Designing a minibinder for a PPOX class F420-dependent enzyme

A site that mixes charged and oily groups poses a chemical problem. Charged side chains are comfortable in water, and a binder that covers them must replace the interactions they give up, while nonpolar patches call for a close fit in shape. The site considered here, on a PPOX class F420-dependent enzyme from Actinomycetes, has both: arginines and a lysine lie around a stretch of valine, proline and leucine.

Target sequence: MTERSAADATTPRRRSTHRLPLGDPEVQEFWAERHLATLTTLTSDGRPHTVPVAPVLDADNGALRILASRRSRKVRNVTEAGDEPWVSVCQVDGRRWCTANGTAEVLTDDESVQHAEKVYAERFRVPRPNPERVVLFVTIDHLIGSL

Starting design, a minibinder of 71 residues: DDIDVSEFGDDDEPVLIPLIFMQLALEDGDYEPVYALYEDLFDEVLKYLKKKGFKKAIALLNEFKEAVKKQ

Structure prediction before any mutation:
């Protein structure tokens, strides 16, 4: 069934799996709620590595910021892939879910890390000091889900 | 270190989710998001696991706590 059929006109598109607009207030509110998400990165031989992360949406820049330790597997997967590899970030709360698919890069400069720590603390809590901290910056290509 | 999900019933789900996340964080080497969300519950979770006799899960929780201390 296409998204534009007569049946789709009586059923909100957000209740089936489809593309979600980043500018939708319901989408932005879901990512502002205090939930963990999963991040999937690929190892160098193409196998998935999926782990819990605490992303913070930057709607103005169309991005997710994820605090991470430089030596963690997820960071090394991105660094070793080069050229901003594709990643997936999925947040689930009961029947509501949203996946951000996009490309990741690692930001290591003090300003980027300090900014990410600040916005993380607003959504979650002040993070423990970590001299190995970096930022996984995910530029969102598209969102899918059901809210 | 790995927990056996088949040992957990429906009533155990509230402790199973944090334990799975702890196991995944140990595999990744980055503990902060899981620690930040669940640290306030560690004592309650441990008491529950001891009451139920979930020995592998107790070992996992202790391993996670030690990993956080070393980081």
């Amino acid at each position: 069934m296409t998204e534009r059929s007569a049946a789709d006109a009586t059923t909100p598109r957000r209740r089936s799996t489809h593309r979600l607009p980043l500018g939708d207030p319901e989408v932005q509110e879901f990512w502002a709620e205090r939930h963990l998400a999963t991040l999937t990165t690929l190892t160098s031989d193409g196998r998935p590595h999926t782990v819990p992360v605490a992303p913070v949406l930057d709607a103005d820049n169309g991005a997710l910021r994820i605090l991470a330790s430089r030596r963690s597997r997820k960071v090394r997967n991105v660094t070793e892939a080069g050229d901003e590899p594709w990643v997936s970030v999925c947040q689930v709360d009961g029947r509501r879910w949203c996946t951000a698919n996009g490309t990741a890069e690692v930001l290591t400069d003090d300003e980027s890390v300090q900014h990410a720590e600040k916005v993380y603390a607003e959504r979650f809590r002040v993070p423990r000091p970590n001299p190995e901290r970096v930022v996984l910056f995910v530029t969102i290509d598209h969102l899918i889900g059901s809210l | 270190d790995d927990i056996d999900v088949s040992e957990f019933g429906d009533d155990d789900e509230p402790v199973l989710i944090p334990l799975i996340f702890m196991q995944l964080a140990l595999e990744d080497g980055d503990y902060e998001p899981v620690y930040a969300l669940y640290e306030d519950l560690f004592d309650e979770v441990l008491k529950y696991l001891k009451k139920k006799g979930f020995k592998k899960a107790i070992a996992l929780l202790n391993e996670f706590k030690e990993a956080v201390k070393k980081q």

The structures are computed rather than measured, and every statement about binding is a prediction drawn from scoring a modeled interface.

The starting design meets the target with its first two helices and the loop between them. The binder's F21, L24, P33, V34 and L37 cover the target's L36, P52 and V53. Its D28 and D30 face the target's K74, its E32 faces R128, and its E39 faces R125. Each candidate below is made from the current lead, the best design up to that point, and is compared with it. Swaps always refer to binder residues.

1. The first swap is D28W. In helix 1, D28 forms a salt bridge with the target's K74, hydrogen bonds to H49 and to the backbone of R73 and K74, and rests against V51. Computed binding goes down sharply. The variant cannot be placed on the target with confidence, so its contacts are unknown. A bulky, uncharged indole probably neither fits this position nor replaces the polar bonds of the carboxylate.

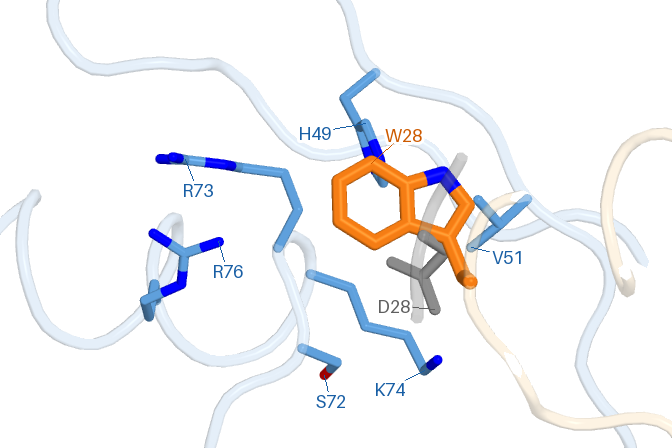
D28W beside the target's H49, V51, R73 and K74, with the old side chain gray, the new one orange and target residues blue. These views use one predicted model apiece and draw its polar contacts as dashes; some don't hold up in repeat predictions, and the text doesn't count them.

2. D28E lengthens the same aspartate, the partner of the target's H49, R73 and K74, by one methylene group and keeps its charge. Predicted affinity decreases, though less than with tryptophan. Again the model finds no dependable binding position. Charge alone is evidently not enough, and the longer side chain may carry the carboxylate past the groups that aspartate reaches.

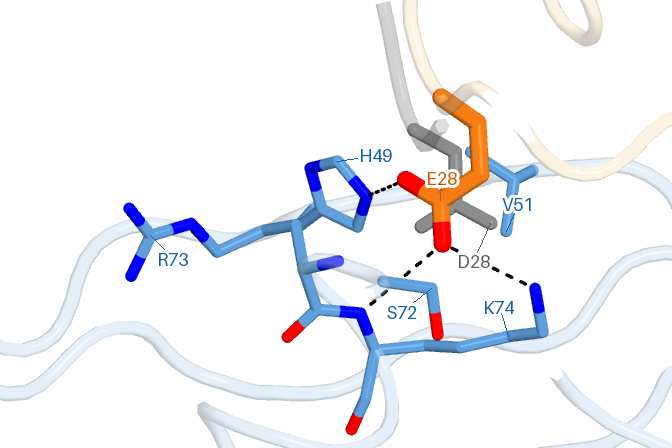
D28E with the target's H49, V51, S72, R73 and K74.

3. L24H changes a helix 1 leucine that lies against the target's P52. The swap is predicted to be harmful, and it leaves the placement of the binder uncertain. A proline ring offers a largely nonpolar face, which likely suits leucine better than a polar imidazole that needs hydrogen-bond partners.

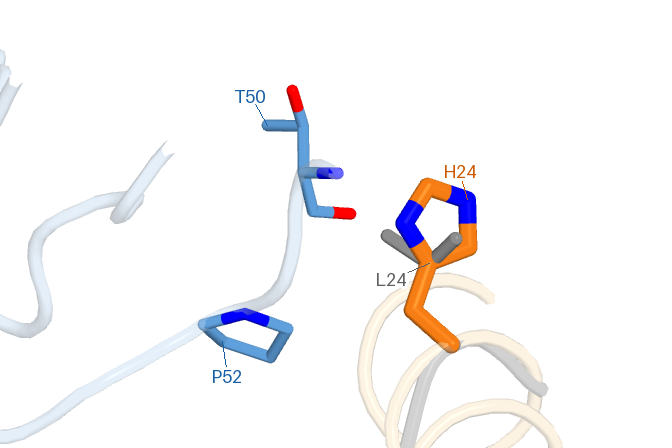
L24H near the target's T50 and P52.

4. E32L is a swap in helix 2, where the glutamate touches the target's P127 and R128 and holds R128 through both a salt bridge and a hydrogen bond to its backbone. This candidate is inferior by the score. No reliable complex emerges, but leucine can make neither polar interaction, which is a plausible cause.

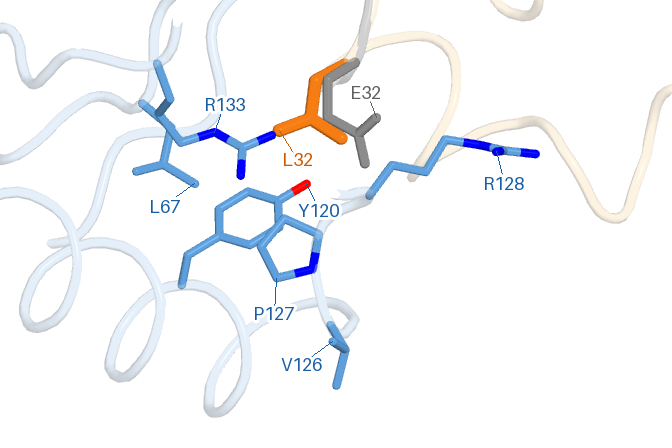
E32L among the target's Y120, P127, R128 and R133.

5. E32D + L37V shortens two side chains in helix 2: the glutamate that grips the target's R128 and a leucine that touches the target's L36. Computed binding is essentially unchanged, and the starting design remains the current lead. D32 forms salt bridges with the target's R128 and R133 but gives up the backbone hydrogen bond and the contact with P127. V37 still reaches L36, and the binder's D40 picks up a salt bridge with the target's R125. Gains and losses may cancel, although the pair does not reveal what either swap does alone.

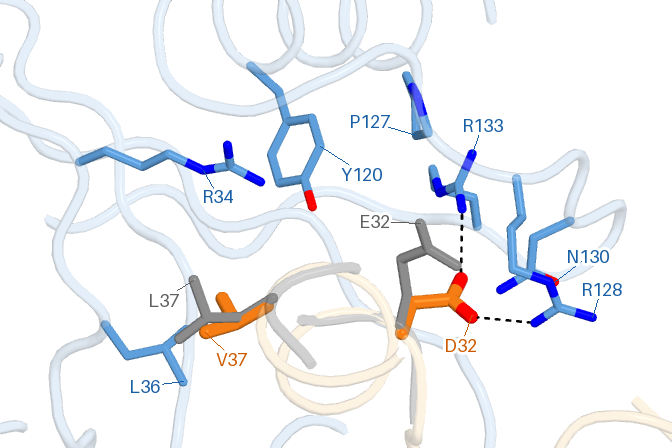
E32D + L37V with the target's L36, P127, R128 and R133.

6. K56R exchanges one positive residue for another in helix 3, at a position with no lasting contact with the target. It is predicted to be harmless, but brings no gain and is not kept. The arginine also stays clear of the target, so a conservative change here presumably leaves the interface undisturbed.

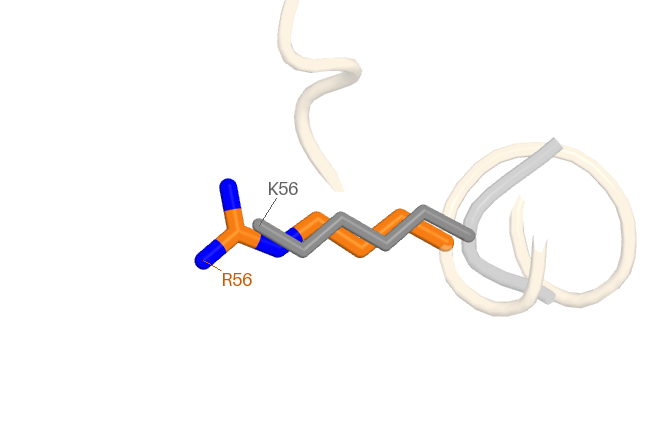
K56R, with no target residue near enough to be drawn.

7. A36N replaces a helix 2 alanine that touches the target's R125 and hydrogen bonds to it through its own backbone. The swap is predicted to boost binding, and this candidate becomes the current lead. N36 lies against the target's Y120 as well as R125, and hydrogen bonds to the backbone of R125. Nearby, the binder's L37 now touches the target's R34, and D40 forms a salt bridge with R125. An exposed loop backbone offers polar groups that an amide can use and a methyl group cannot, which probably accounts for part of the gain.

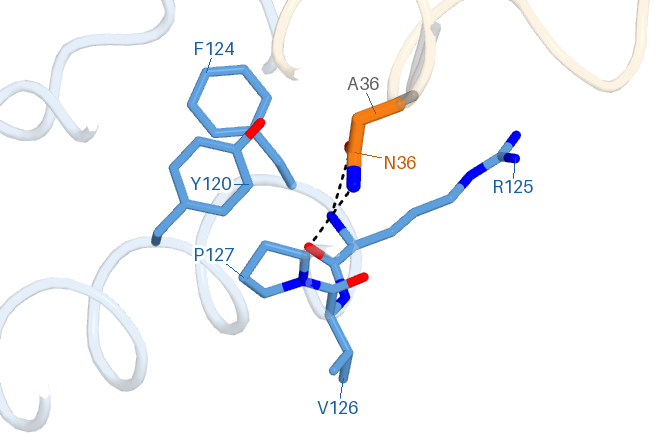
A36N beside the target's Y120, F124, R125 and V126.

8. L41D puts a negative charge in place of a helix 2 leucine that has no regular partner on the target. Predicted affinity holds level, and the current lead stays. D41 finds no partner either. Extra negative charge does not seem to help merely by being on the binder, even against a site rich in arginine.

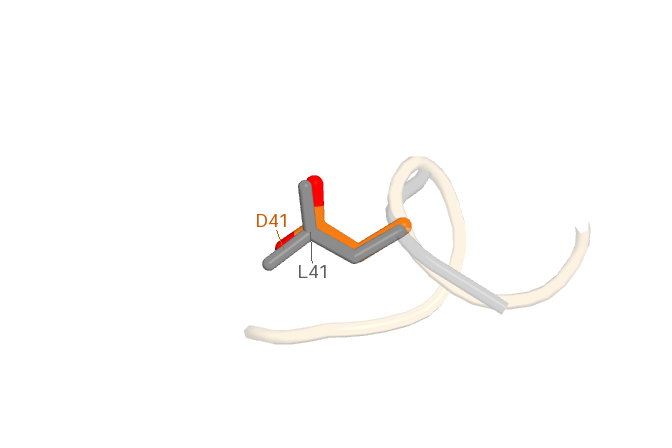
L41D, shown without target residues because none is close by.

9. D30G + E39V removes two carboxylates. D30, in the loop between the helices, touches the target's A68 and S69, hydrogen bonds to the backbone of S69 and forms a salt bridge with K74. E39, in helix 2, pairs with the target's R125. Together the swaps are predicted to diminish binding severely, and the model no longer settles on a trustworthy arrangement. Neither replacement can form a salt bridge, and glycine may also loosen the loop, but the loss cannot be assigned to one swap.

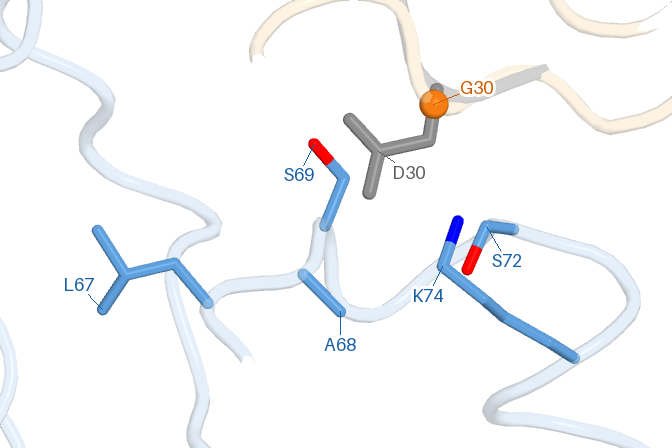
D30G with the target's A68, S69, S72 and K74.

10. E39I changes only the glutamate that pairs with the target's R125. Computed binding goes down. The isoleucine merely grazes R125, so the lost salt bridge is the likely reason. Its branched side chain is also less favorable in a helix than glutamate is, which could add to the cost.

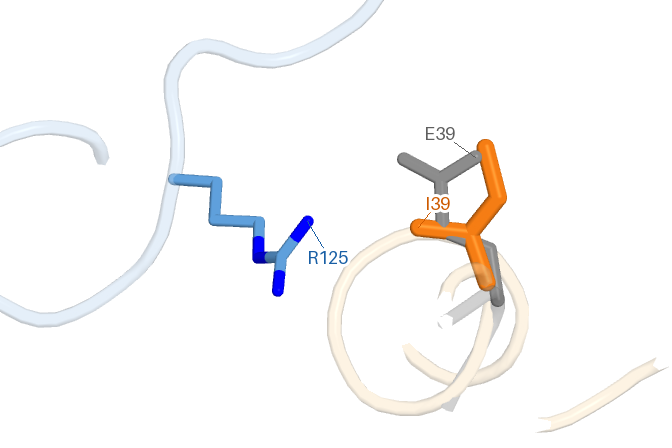
E39I next to the target's R125.

11. D28K reverses the charge of the residue that binds the target's H49, R73 and K74. Predicted affinity decreases steeply, with no credible docking of the variant. If the binder kept its position, a long, positive side chain would sit beside K74 and near backbone groups that had been bonded to a carboxylate. Repulsion and lost hydrogen bonds probably both contribute.

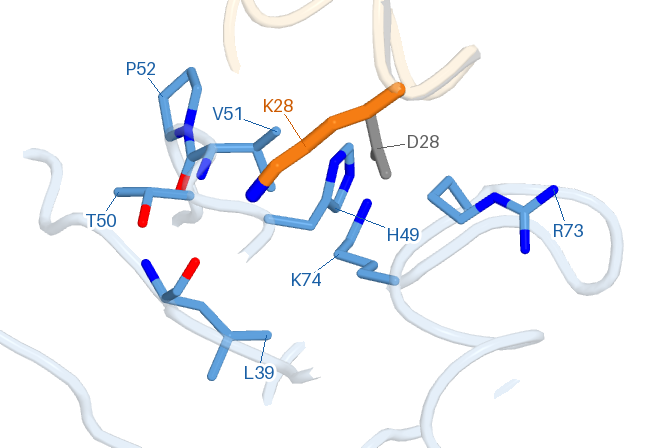
D28K laid onto the earlier design's pose, with the target's H49, V51, R73 and K74.

12. A25R enlarges a helix 1 alanine that only brushes the target's P52. By the score, the candidate is far inferior. Its position on the target is unresolved, so any explanation is tentative. The alanine may occupy a space too tight for arginine, whose charge would also be unwelcome near the target's K74. A residue with little contact is not necessarily free to change.

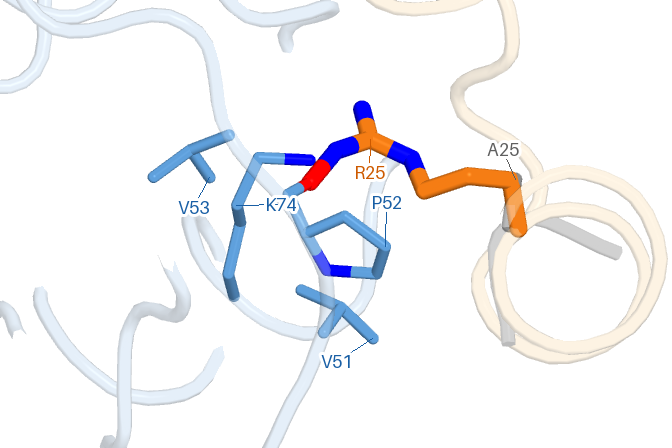
A25R near the target's V51, P52, V53 and K74.

13. L37M replaces the helix 2 leucine that rests on the target's R34 and L36. Predicted affinity increases, and the swap joins A36N in the current lead. M37 keeps both neighbors and also reaches the target's H35 and F124. In addition, the binder's Y38 comes into contact with the target's L36, and the backbone of the binder's N36 hydrogen bonds to the target's R34. Methionine is longer than leucine, unbranched and flexible, so it can probably follow this surface more closely while remaining nonpolar.

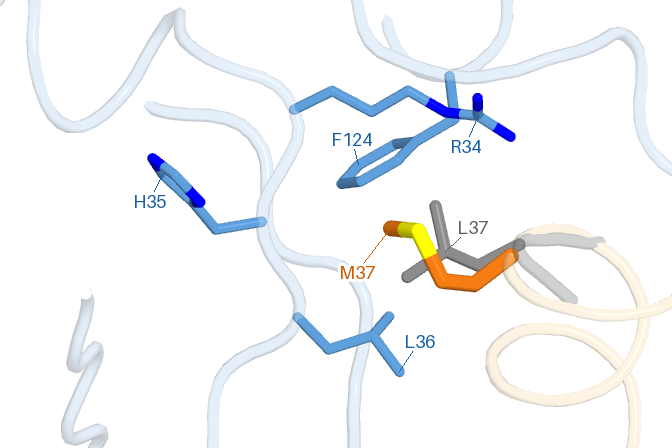
L37M against the target's R34, H35, L36 and F124.

14. D30L changes only the loop aspartate that bonds to the target's K74 and the backbone of S69. The swap is predicted to be very harmful, and the model cannot say where the variant sits. Leucine has roughly the shape of aspartate but none of its polar chemistry. Together with candidate 9, this suggests that the carboxylate matters here, either for holding the target or for shaping the binder's loop.

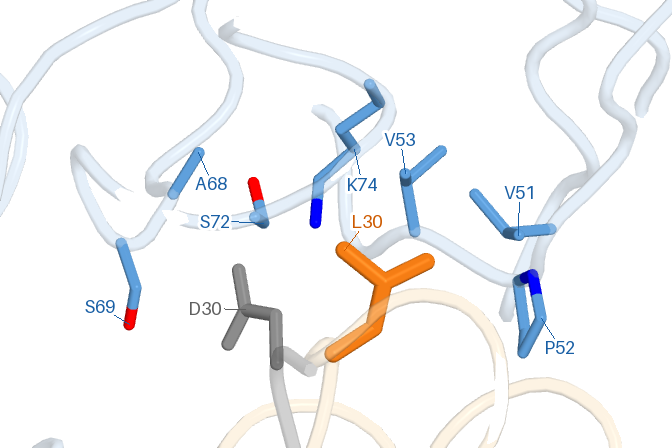
D30L laid onto the earlier design's pose, with the target's A68, S69, S72 and K74.

15. P18I + A25S alters two positions in helix 1. P18 has no persistent contact with the target, and A25 lightly touches the target's P52. Computed binding goes up, and both swaps are carried into the current lead. The contacts do not explain the gain: I18 stays away from the target, S25 still only skims P52, and the hydrogen bond from the binder's N36 backbone to the target's R34 disappears. Removing a proline may steady the helix, and serine is small enough for a space that seemed to exclude arginine, but neither swap can be credited separately.

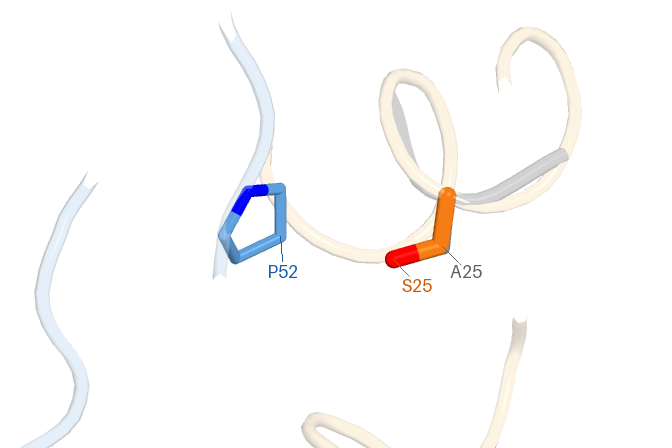
A25S beside the target's P52.

16. D28N + E32I neutralizes the aspartate that pairs with the target's K74 and the glutamate that pairs with its R128. Predicted affinity falls a long way, and no convincing complex is found. Asparagine keeps the size of aspartate but cannot form a salt bridge, and isoleucine has no polar side-chain group at all. The result agrees with the earlier swaps at both positions, though it does not show how well N28 would be tolerated alone.

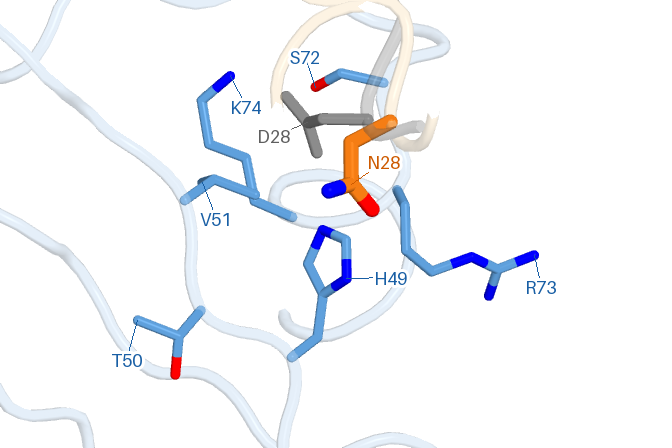
D28N laid onto the earlier design's pose, with the target's H49, V51, R73 and K74.

17. Y38V shrinks the helix 2 tyrosine that has lain against the target's L36 since candidate 13. It is predicted to diminish binding greatly. V38 makes no sustained contact with the target, and two other residues lose touch as well: the binder's D28 no longer rests against the target's H49, nor M37 against the target's H35. These wider changes suggest that the aromatic ring helps to seat the binder in addition to covering L36.

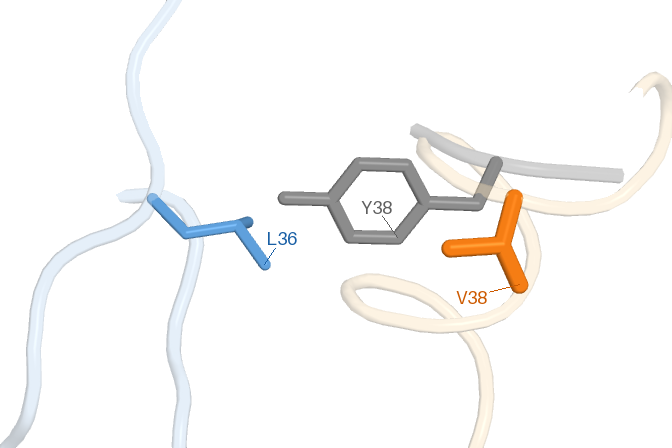
Y38V with the target's L36.

18. E32D now appears alone, shortening the glutamate that contacts the target's P127 and bonds to both the side chain and backbone of R128. The candidate is inferior to the current lead by the score. D32 forms salt bridges with the target's R128 and R133 and a hydrogen bond to N130, and the binder's D30 gains a hydrogen bond to the target's S69. However, the bond from position 32 to the R128 backbone is gone, the binder's N36 loses its hold on the target's Y120 and R125 backbone, and the backbone of the binder's V68 lets go of R128. The shorter acid seems to shift the fit along this target loop. Candidate 5, which came out level, had a second swap and no N36 contacts to lose, which may explain the difference.

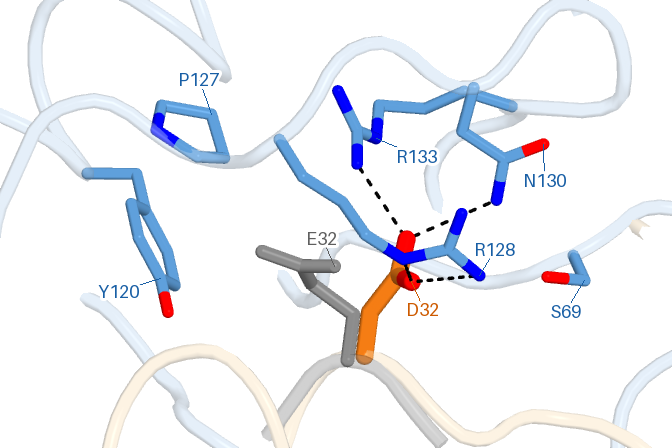
E32D among the target's Y120, P127, R128, N130 and R133.

19. E32Q + D40S removes the charge from two helix 2 residues, which form salt bridges with the target's R128 and R125, respectively. Computed binding goes down by a wide margin. Q32 hydrogen bonds to the target's R133 in place of R128, and S40 has no stable contact. The binder's N36 gains a hydrogen bond to the target's Y120, but loses its close fit against that residue and its bond to the R125 backbone. Neutral polar groups apparently cannot stand in for this pair of acids, although the share due to each is unknown.

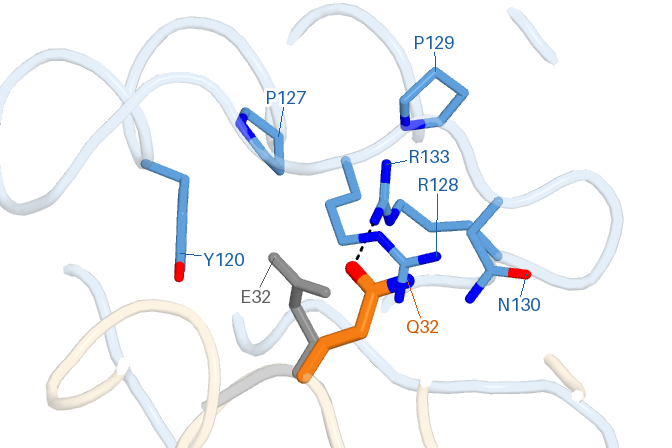
E32Q with the target's Y120, P127, R128 and R133.

The best design overall is candidate 15, which carries P18I + A25S + A36N + L37M. It is far superior to the starting design by the score, and its interface is modeled with confidence.

Final design: DDIDVSEFGDDDEPVLIILIFMQLSLEDGDYEPVYNMYEDLFDEVLKYLKKKGFKKAIALLNEFKEAVKKQ

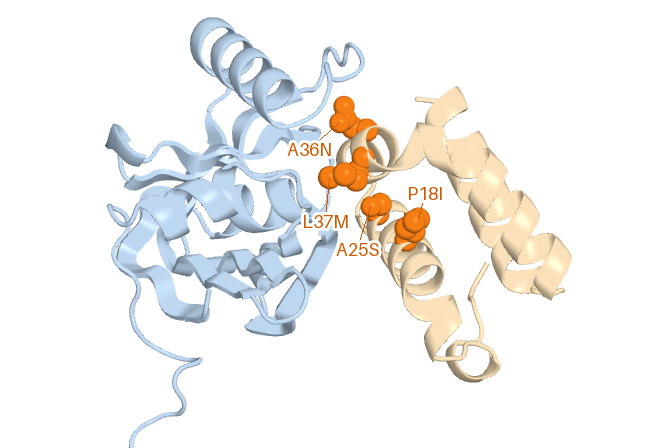
The whole final complex, with the target pale blue, the binder pale orange and the side chains that differ from the start as orange spheres.

The predictions favor a binder that meets this target's positive residues with precisely placed acids. Aspartate is preferred at binder position 28, against the target's H49, R73 and K74, where even glutamate fares worse. Position 30 also favors aspartate, for K74 and the S69 backbone. Glutamate at position 32 reaches both the charge and the backbone of the target's R128. The binder's E39 and D40 pair with the target's R125, with more direct evidence for E39, and a small amide at position 36 bonds to the backbone of the target's R125 and V126.

Between these polar anchors, the predictions favor close nonpolar contact: leucine at binder position 24 on the target's P52, methionine at 37 across the target's R34, H35, L36 and F124, and tyrosine at 38 on L36. The binder's F21, P33, V34 and Y35 also line the interface but are untested. Position 25 appears to need a small residue, and serine there is favored together with isoleucine at 18. The changes to avoid are neutralizing, reversing or resizing the anchoring acids, placing histidine or arginine against the target's P52, and cutting the ring at position 38 down to valine. The swaps at 41 and 56, away from the target, make no appreciable difference to predicted binding.